Scientist: The target is the Fe2+ transport system protein FeoA from Gammaproteobacteria, with this sequence: MTQTASLWNVTKGGKATVQSFVGISAIYLQRMREIGIDVGAEIICVNRPPFSAPRQFQICDGVFSLDKSIASSIQVSYA

The starting nanobody is: QVQLQESGGGLVQPGGSLRLSCAASGSISDDYQGGWYRQAPGKQREPVAISLSEDIAEYAEPVKGRFTISRDNAQNKVYLQMNSLKPEDTAVYYCWLYDTDAFKISWGQGTQVTVSS

Co-folded model of the target and the binder:
Amino acid sequence: MTQTASLWNVTKGGKATVQSFVGISAIYLQRMREIGIDVGAEIICVNRPPFSAPRQFQICDGVFSLDKSIASSIQVSYA
Amino acid sequence: QVQLQESGGGLVQPGGSLRLSCAASGSISDDYQGGWYRQAPGKQREPVAISLSEDIAEYAEPVKGRFTISRDNAQNKVYLQMNSLKPEDTAVYYCWLYDTDAFKISWGQGTQVTVSS
Repeated sequence: MTQTASLWNVTKGGKATVQSFVGISAIYLQRMREIGIDVGAEIICVNRPPFSAPRQFQICDGVFSLDKSIASSIQVSYA
Repeated sequence: QVQLQESGGGLVQPGGSLRLSCAASGSISDDYQGGWYRQAPGKQREPVAISLSEDIAEYAEPVKGRFTISRDNAQNKVYLQMNSLKPEDTAVYYCWLYDTDAFKISWGQGTQVTVSS
């Protein structure tokens, strides 16, 4: 049984693997896939600015900022 | 590619008001977040305010009740209304915008605000 959590809640330095998506539009899902976010992708939380501002994640060779709504739609498991 | 330009800074007396403007050039989504940081001489850059949506904003404690962030989506601008200014508000103010289409944050070049009698 795989324990899942929201990508939004991954701590700085944390590494997680995408398990599923919840409550996301097809348009945003396609955009996430274009930057490498899909089931099985590994993501590292790089930075968590204050005020619930977009948090930074390393996906493949890129670093991207994901807002709370988008990052909360991504369910992950810890590696 | 989004570029940001701040304006509206200047010299003002304590108790005065200024309105900062941040204009975005280029293409951005209608579903963006934006905010302001500031950096006083000899201090680290600190957050001031963030507009998370049209209806939701958050403010740093020292500016609550005095500063108001707003946005004009038709003109791709974010504003910071600064009232009851104090000498400790003296800083360079930087705007930033988050574009959900690119999943990137863009920063402005900064505008100087000086509060002095």

Colleague: Every structure and every effect on binding here is computed rather than measured.

Scientist: Numbering sequentially along each chain, the first step swaps the binder's Y to M at position 59 in CDR2 and I to P at position 105 in CDR3. Y59 grazes target F51, while I105 rests against target P54 and S65. Does the pair leave affinity intact?

Colleague: No, predicted affinity drops sharply, so the starting design remains our template, the best so far. No reliable bound arrangement emerges. Proline restricts the backbone and may distort CDR3, but this step cannot separate the swaps.

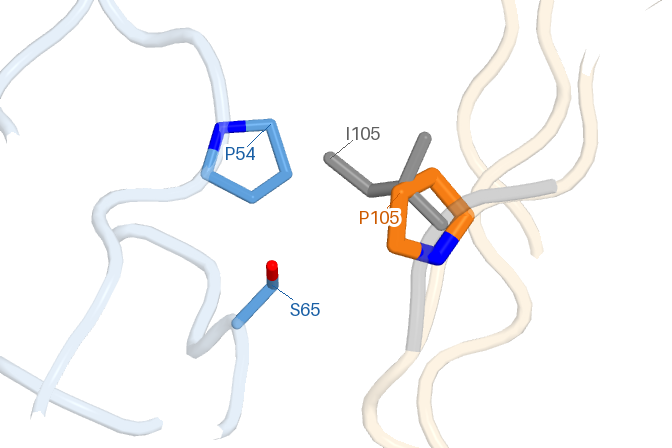
I to P at position 105 beside target P54 and S65, with the old side chain gray, the new one orange and target residues blue. Each close-up shows one of several predicted models, with close polar atoms joined by dashes; some don't hold up in repeat predictions, and the text doesn't count them.

Scientist: Take F to M at position 103 in CDR3. F103 nestles among target R31, M32, I35, F64, L66 and I70, with a backbone-to-backbone hydrogen bond to S65. Is this variant going to bind worse?

Colleague: Yes, it is predicted to bind worse, so F103 stays. Methionine keeps the backbone bond and target M32, F64 and L66, but loses R31, I35 and I70. A slim, flexible chain probably fills this largely hydrophobic pocket less well than a ring.

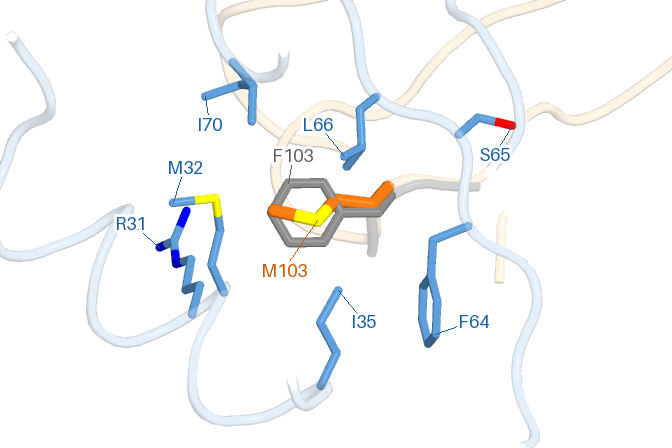
F to M at position 103, with target R31, M32, I35, F64, S65, L66 and I70.

Scientist: In CDR1, Q33 lies against target P54. Should Q to H at position 33 be considered a gain-of-binding swap?

Colleague: No, the predicted effect is neutral, and the template keeps Q33. Histidine meets the same proline, so either side chain seems able to supply this contact.

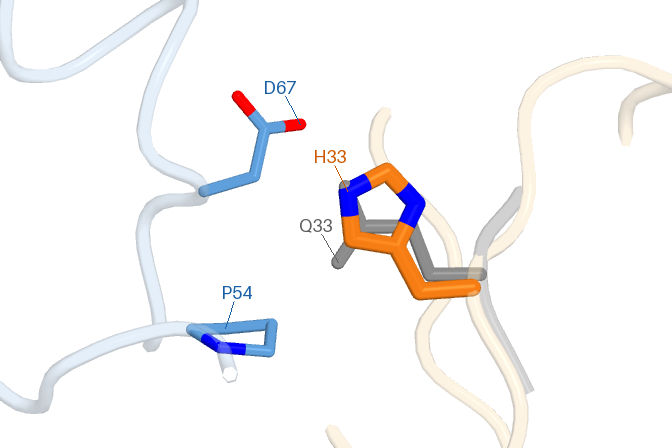
Q to H at position 33, with target P54 and D67.

Scientist: Also in CDR1, D31 just brushes target Y28. Does D to E at position 31 preserve affinity?

Colleague: Yes, modelled affinity is intact, though without a gain, so D31 stays. Glutamate finds no lasting target contact, suggesting that extra reach offers little at this edge.

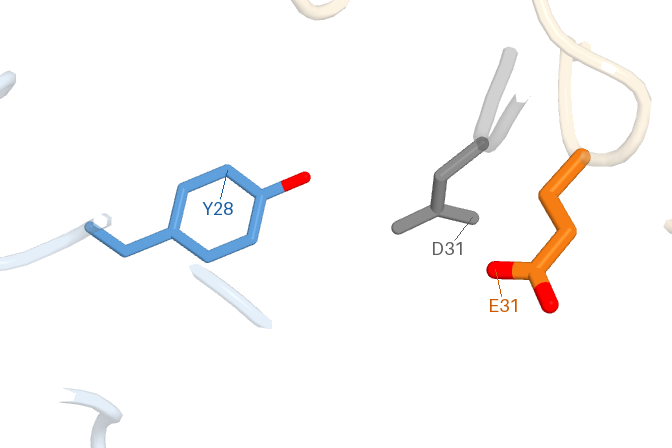
D to E at position 31, with target Y28.

Scientist: This step pairs T to N at position 100 with F to V at position 103, both in CDR3. T100 touches and hydrogen-bonds to target Y28, and F103 fills the hydrophobic pocket. Will the variant bind worse?

Colleague: Yes, far worse in the prediction, and neither swap is kept. The binder cannot be placed with confidence. Valine may be too small for the pocket, though the asparagine could contribute too.

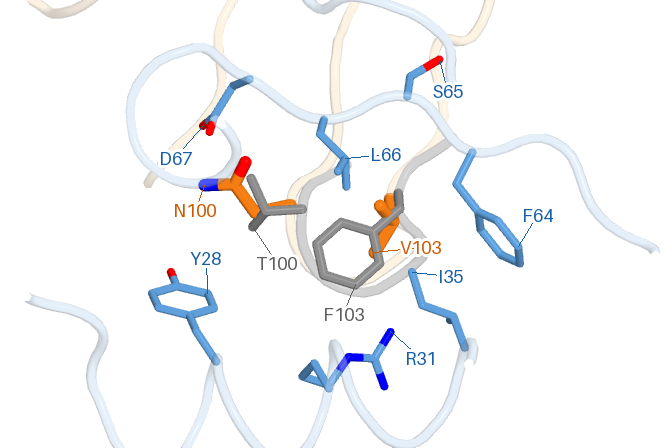
T to N at position 100 and F to V at position 103, with target Y28, R31, I35, F64 and L66.

Scientist: D101 in CDR3 leans on target R31, forming a salt bridge and a hydrogen bond from its own backbone. Does D to Y at position 101 count as a gain?

Colleague: No, computed binding is about the same, and the template stands. Tyrosine loses the salt bridge but retains the backbone bond and contact with target R31. A ring against arginine may compensate for the missing charge.

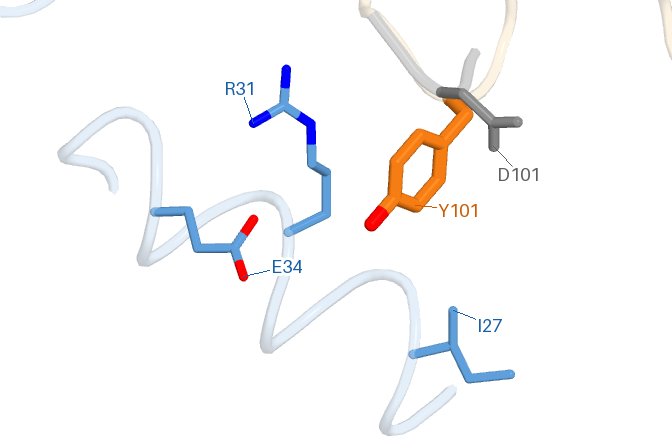
D to Y at position 101, with target I27, R31 and E34.

Scientist: Y98 in CDR3 lies across target P54, S65, L66 and D67, hydrogen-bonding to the backbones of S65 and D67. Does affinity survive Y to K at position 98?

Colleague: No, predicted affinity falls steeply, so Y98 stays. There is no dependable complex to inspect, but lysine presumably cannot replace both a broad ring and a hydroxyl positioned for the target backbone.

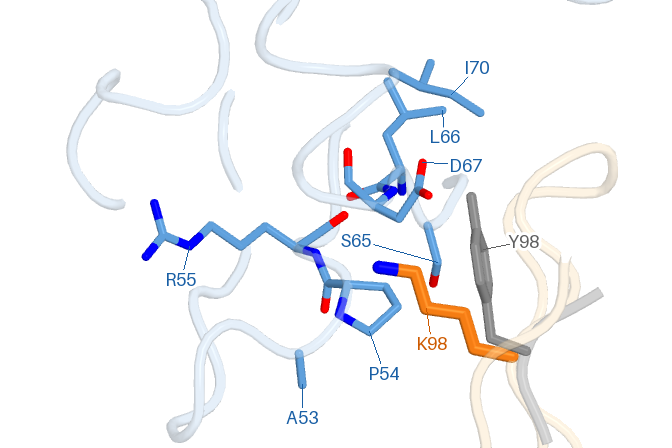
Y to K at position 98, laid onto the template's pose, with target P54, S65, L66 and D67.

Scientist: Consider D to E at position 101, where the aspartate has its salt bridge and backbone bond to target R31. Is that variant going to bind worse?

Colleague: No, it is predicted to bind better and becomes the template. E101 still lies against target R31 and keeps the salt bridge, although the backbone bond goes. The longer side chain may fit more comfortably, but the contacts alone do not explain the gain.

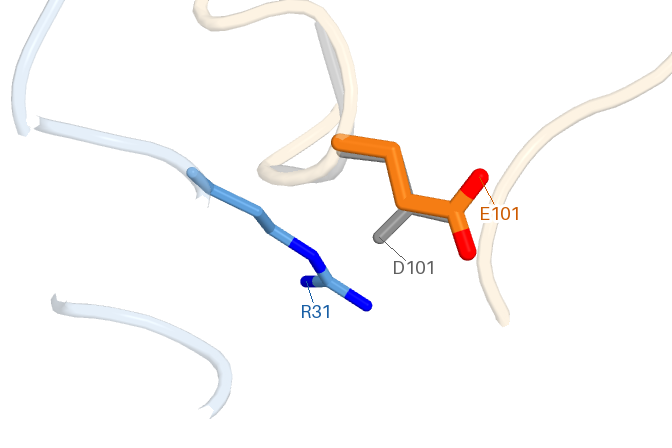
D to E at position 101, with target R31.

Scientist: What about F to D at position 103, replacing the ring that sits among target M32, I35, F64 and L66? Is that a gain-of-binding variant?

Colleague: No, it loses a great deal of predicted binding and is set aside. No convincing bound position is found. Burying a short, charged side chain among nonpolar residues is probably costly.

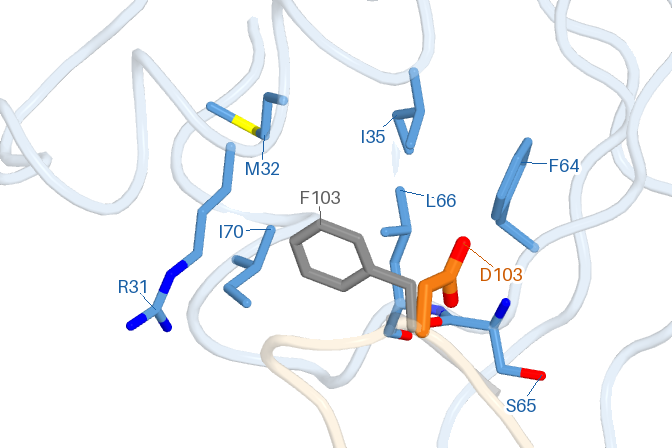
F to D at position 103, laid onto the template's pose, with target M32, I35, F64, L66 and I70.

Scientist: Now come E to Q at position 58 in CDR2 and E to Q at position 101. E58 rests on target F51, and E101 pairs with target R31. Is affinity left intact?

Colleague: Yes, expected affinity holds, and the template keeps both glutamates. Q58 still meets target F51, while Q101 only skims target R31. The salt bridge thus looks dispensable, although one swap could be masking the other.

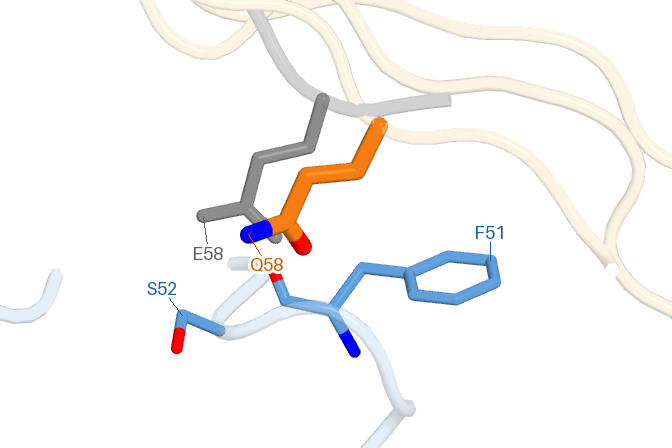
E to Q at position 58, with target F51 and S52.

Scientist: In this template, Q33 makes only glancing contact with target S52, P54 and D67. Will Q to R at position 33 make binding worse?

Colleague: Yes, modelled binding is worse, so Q33 stays. Arginine forms a salt bridge with target D67 and a hydrogen bond to S69. Binder E58 and T100 also gain hydrogen bonds to target S52 and R31, respectively. However, binder Y98 loses a hydrogen bond it makes in the template to the side chain of target D67. Competition for that aspartate may outweigh the additions.

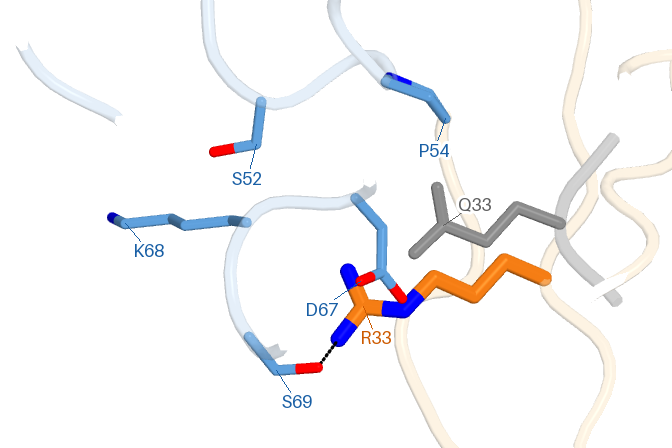
Q to R at position 33, with target S52, P54, D67, K68 and S69.

Scientist: Y to D at position 98 replaces the tyrosine that covers target P54 and L66 and bonds to S65 and D67. Should we consider it a gain?

Colleague: No, the predicted loss is large, and Y98 is retained. The variant has no trustworthy placement. Target D67 might repel aspartate, but since lysine also fares badly, losing tyrosine's shape and hydrogen bonds is the likelier shared cause.

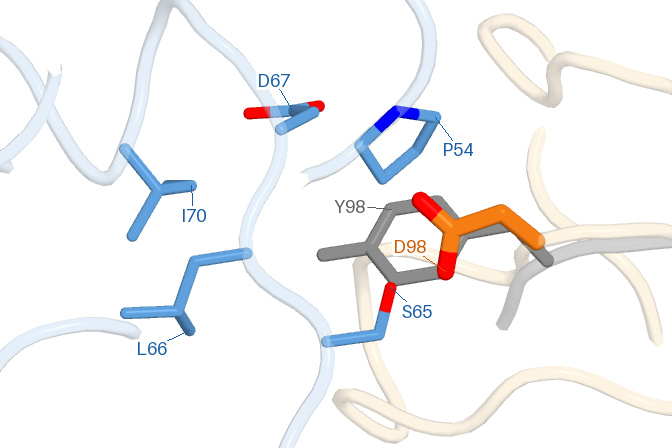
Y to D at position 98, with target P54, S65, L66, D67 and I70.

Scientist: Binder Y59 hardly reaches target F51. Does Y to F at position 59 leave affinity intact?

Colleague: Yes, computed affinity is about level, and the template is unchanged. Phenylalanine makes the same faint contact, so the hydroxyl appears to add little.

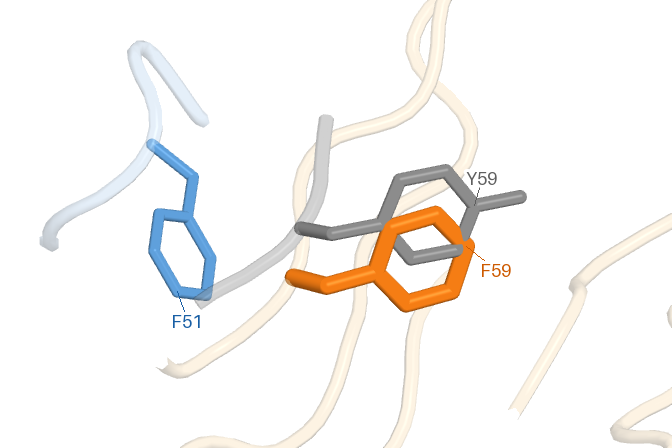
Y to F at position 59, with target F51.

Scientist: And Y to V at position 59, taking away the ring near target F51? Is that going to bind worse?

Colleague: No, about equally in the prediction, so Y59 stays. Valine also grazes target F51, and the backbone of binder T100 gains a hydrogen bond to target R31. This tolerance points toward the proline as the trouble in the first step, without proving it.

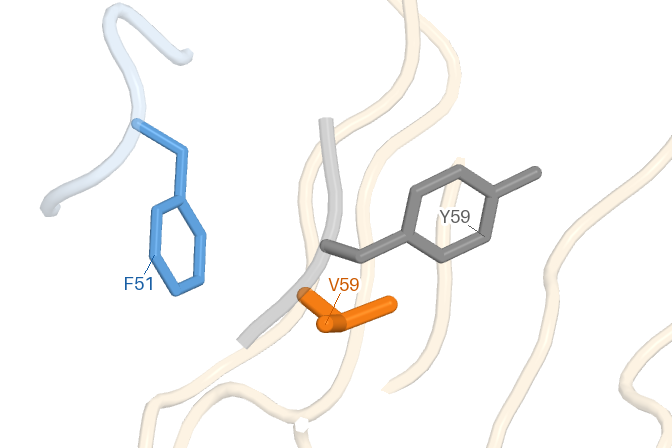
Y to V at position 59, with target F51.

Scientist: L52 in CDR2 sits against S52 in a target loop. Should L to Y at position 52 be considered a gain-of-binding swap?

Colleague: Yes, it gains predicted binding, and Y52 joins E101 in the template. Tyrosine keeps the contact and adds a hydrogen bond to the backbone of target S52, which plausibly anchors that loop. Other shifts may matter too: binder T100 gains backbone and side-chain hydrogen bonds to target R31, while binder Y98 loses its bond to the backbone of target S65.

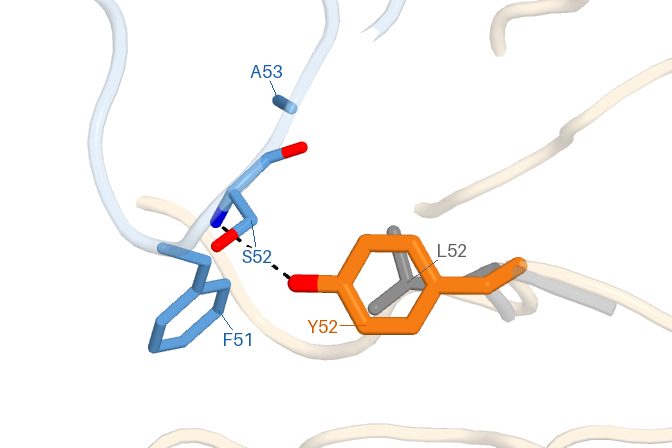
L to Y at position 52, with target F51, S52 and A53.

Scientist: This step combines Y to G at position 52 with E to N at position 101. Y52 holds target S52, and E101 has its salt bridge to target R31. Does affinity hold up?

Colleague: No, predicted affinity drops, and neither swap is carried forward. G52 has no stable target contact, and N101 trades the salt bridge for a hydrogen bond. Binder E58 and Y98 gain bonds to the target backbone, while binder T100 loses its backbone bond to target R31. From this step alone, either swap could be responsible.

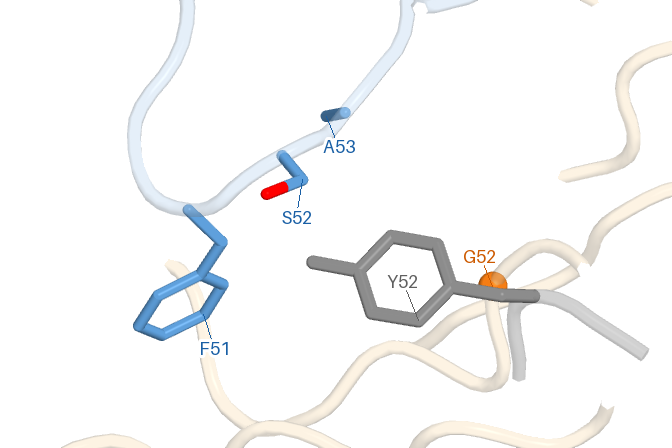
Y to G at position 52, with target F51, S52 and A53.

Scientist: I50 in CDR2 contacts target F51 and A53. With I to V at position 50, will the nanobody bind worse?

Colleague: No, it is expected to bind about equally, and I50 stays. Valine keeps target F51 but loses A53. Binder W96 settles against target A53 and binder Q33 against target P54, perhaps making up the difference.

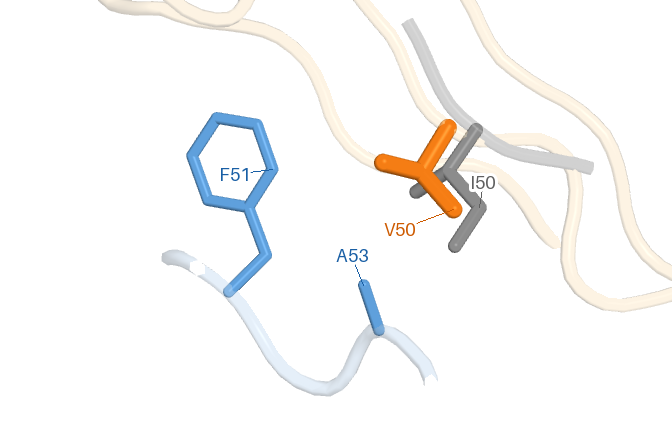
I to V at position 50, with target F51 and A53.

Scientist: Take Y to G at position 52 by itself, replacing the tyrosine that touches and hydrogen-bonds to target S52. Is this a gain-of-binding variant?

Colleague: No, it loses modelled binding, so Y52 stays. Glycine makes no persistent contact, and binder T100 again loses its backbone bond to target R31. Binder E58 gains hydrogen bonds to target S52 and binder W96 meets target A53, apparently without compensating. Removing the tyrosine could therefore account for the earlier paired loss.

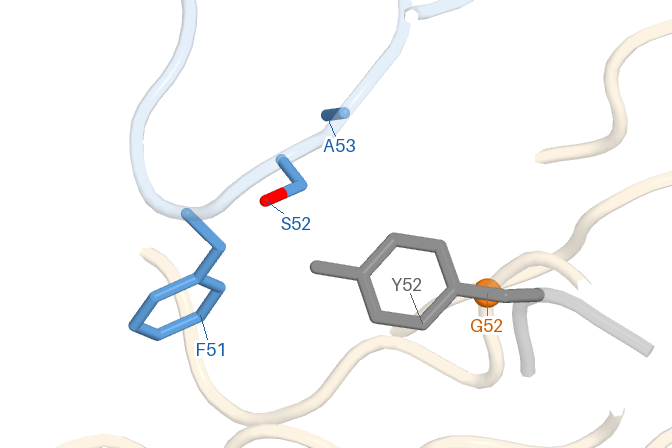
Y to G at position 52, with target F51, S52 and A53.

Scientist: In CDR3, T to R at position 100 comes with A to T at position 102. T100 rests on target Y28 and hydrogen-bonds to R31, while A102 brushes target F64. Do these swaps leave affinity intact?

Colleague: Predicted affinity actually increases, and both enter the template. R100 gives up the bonds to target R31 but lies along Y28, D67 and I70, forming a salt bridge with D67. T102 still only brushes target F64, and binder Y98 regains its bond to the backbone of target S65. Arginine's reach and charge offer a plausible explanation, but neither swap appears alone, so the credit belongs to the pair.

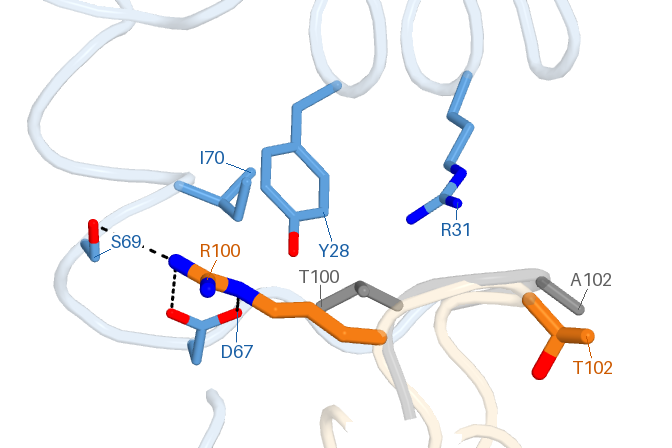
T to R at position 100 and A to T at position 102, with target Y28, R31, D67, S69 and I70.

Scientist: Which design is best overall?

Colleague: That template, carrying Y52, R100, E101 and T102. It has a confidently modelled interface and is predicted to bind far better than the start. Its sequence is: QVQLQESGGGLVQPGGSLRLSCAASGSISDDYQGGWYRQAPGKQREPVAISYSEDIAEYAEPVKGRFTISRDNAQNKVYLQMNSLKPEDTAVYYCWLYDRETFKISWGQGTQVTVSS

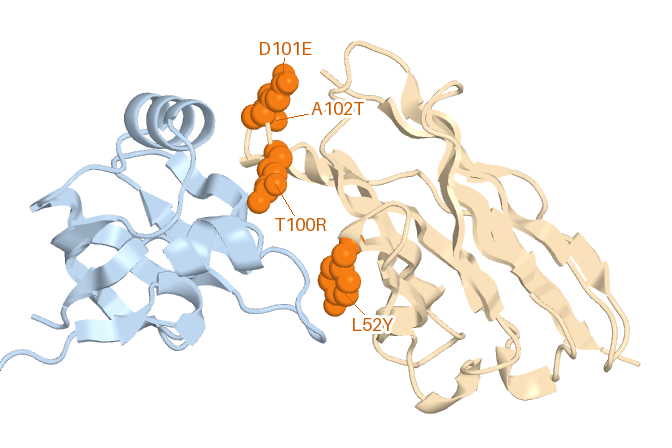
The whole final complex, with the target pale blue, the binder pale orange and side chains that differ from the start as orange spheres.

Scientist: So what does this target want from a binder?

Colleague: The predictions favor two aromatic anchors in CDR3. F103 fills the hydrophobic pocket between the target's helices and strand, and Y98 covers target P54 and bonds to S65 and D67. In CDR2, they favor tyrosine at position 52, reaching the backbone of target S52, while binder P47, I50, E58 and W96 line the same target loop.

Around that core, they favor glutamate over aspartate at binder position 101, facing target R31, although the charge may be optional. They also favor binder R100, facing target D67, together with binder T102. Binder positions 31, 50 and 59 tolerate the single swaps tried.

They argue against smaller or charged replacements for the anchors, glycine at binder position 52 and probably proline at 105. Arginine at binder position 33 is also best avoided: its new salt bridge appears to come at the expense of an anchor's hydrogen bond.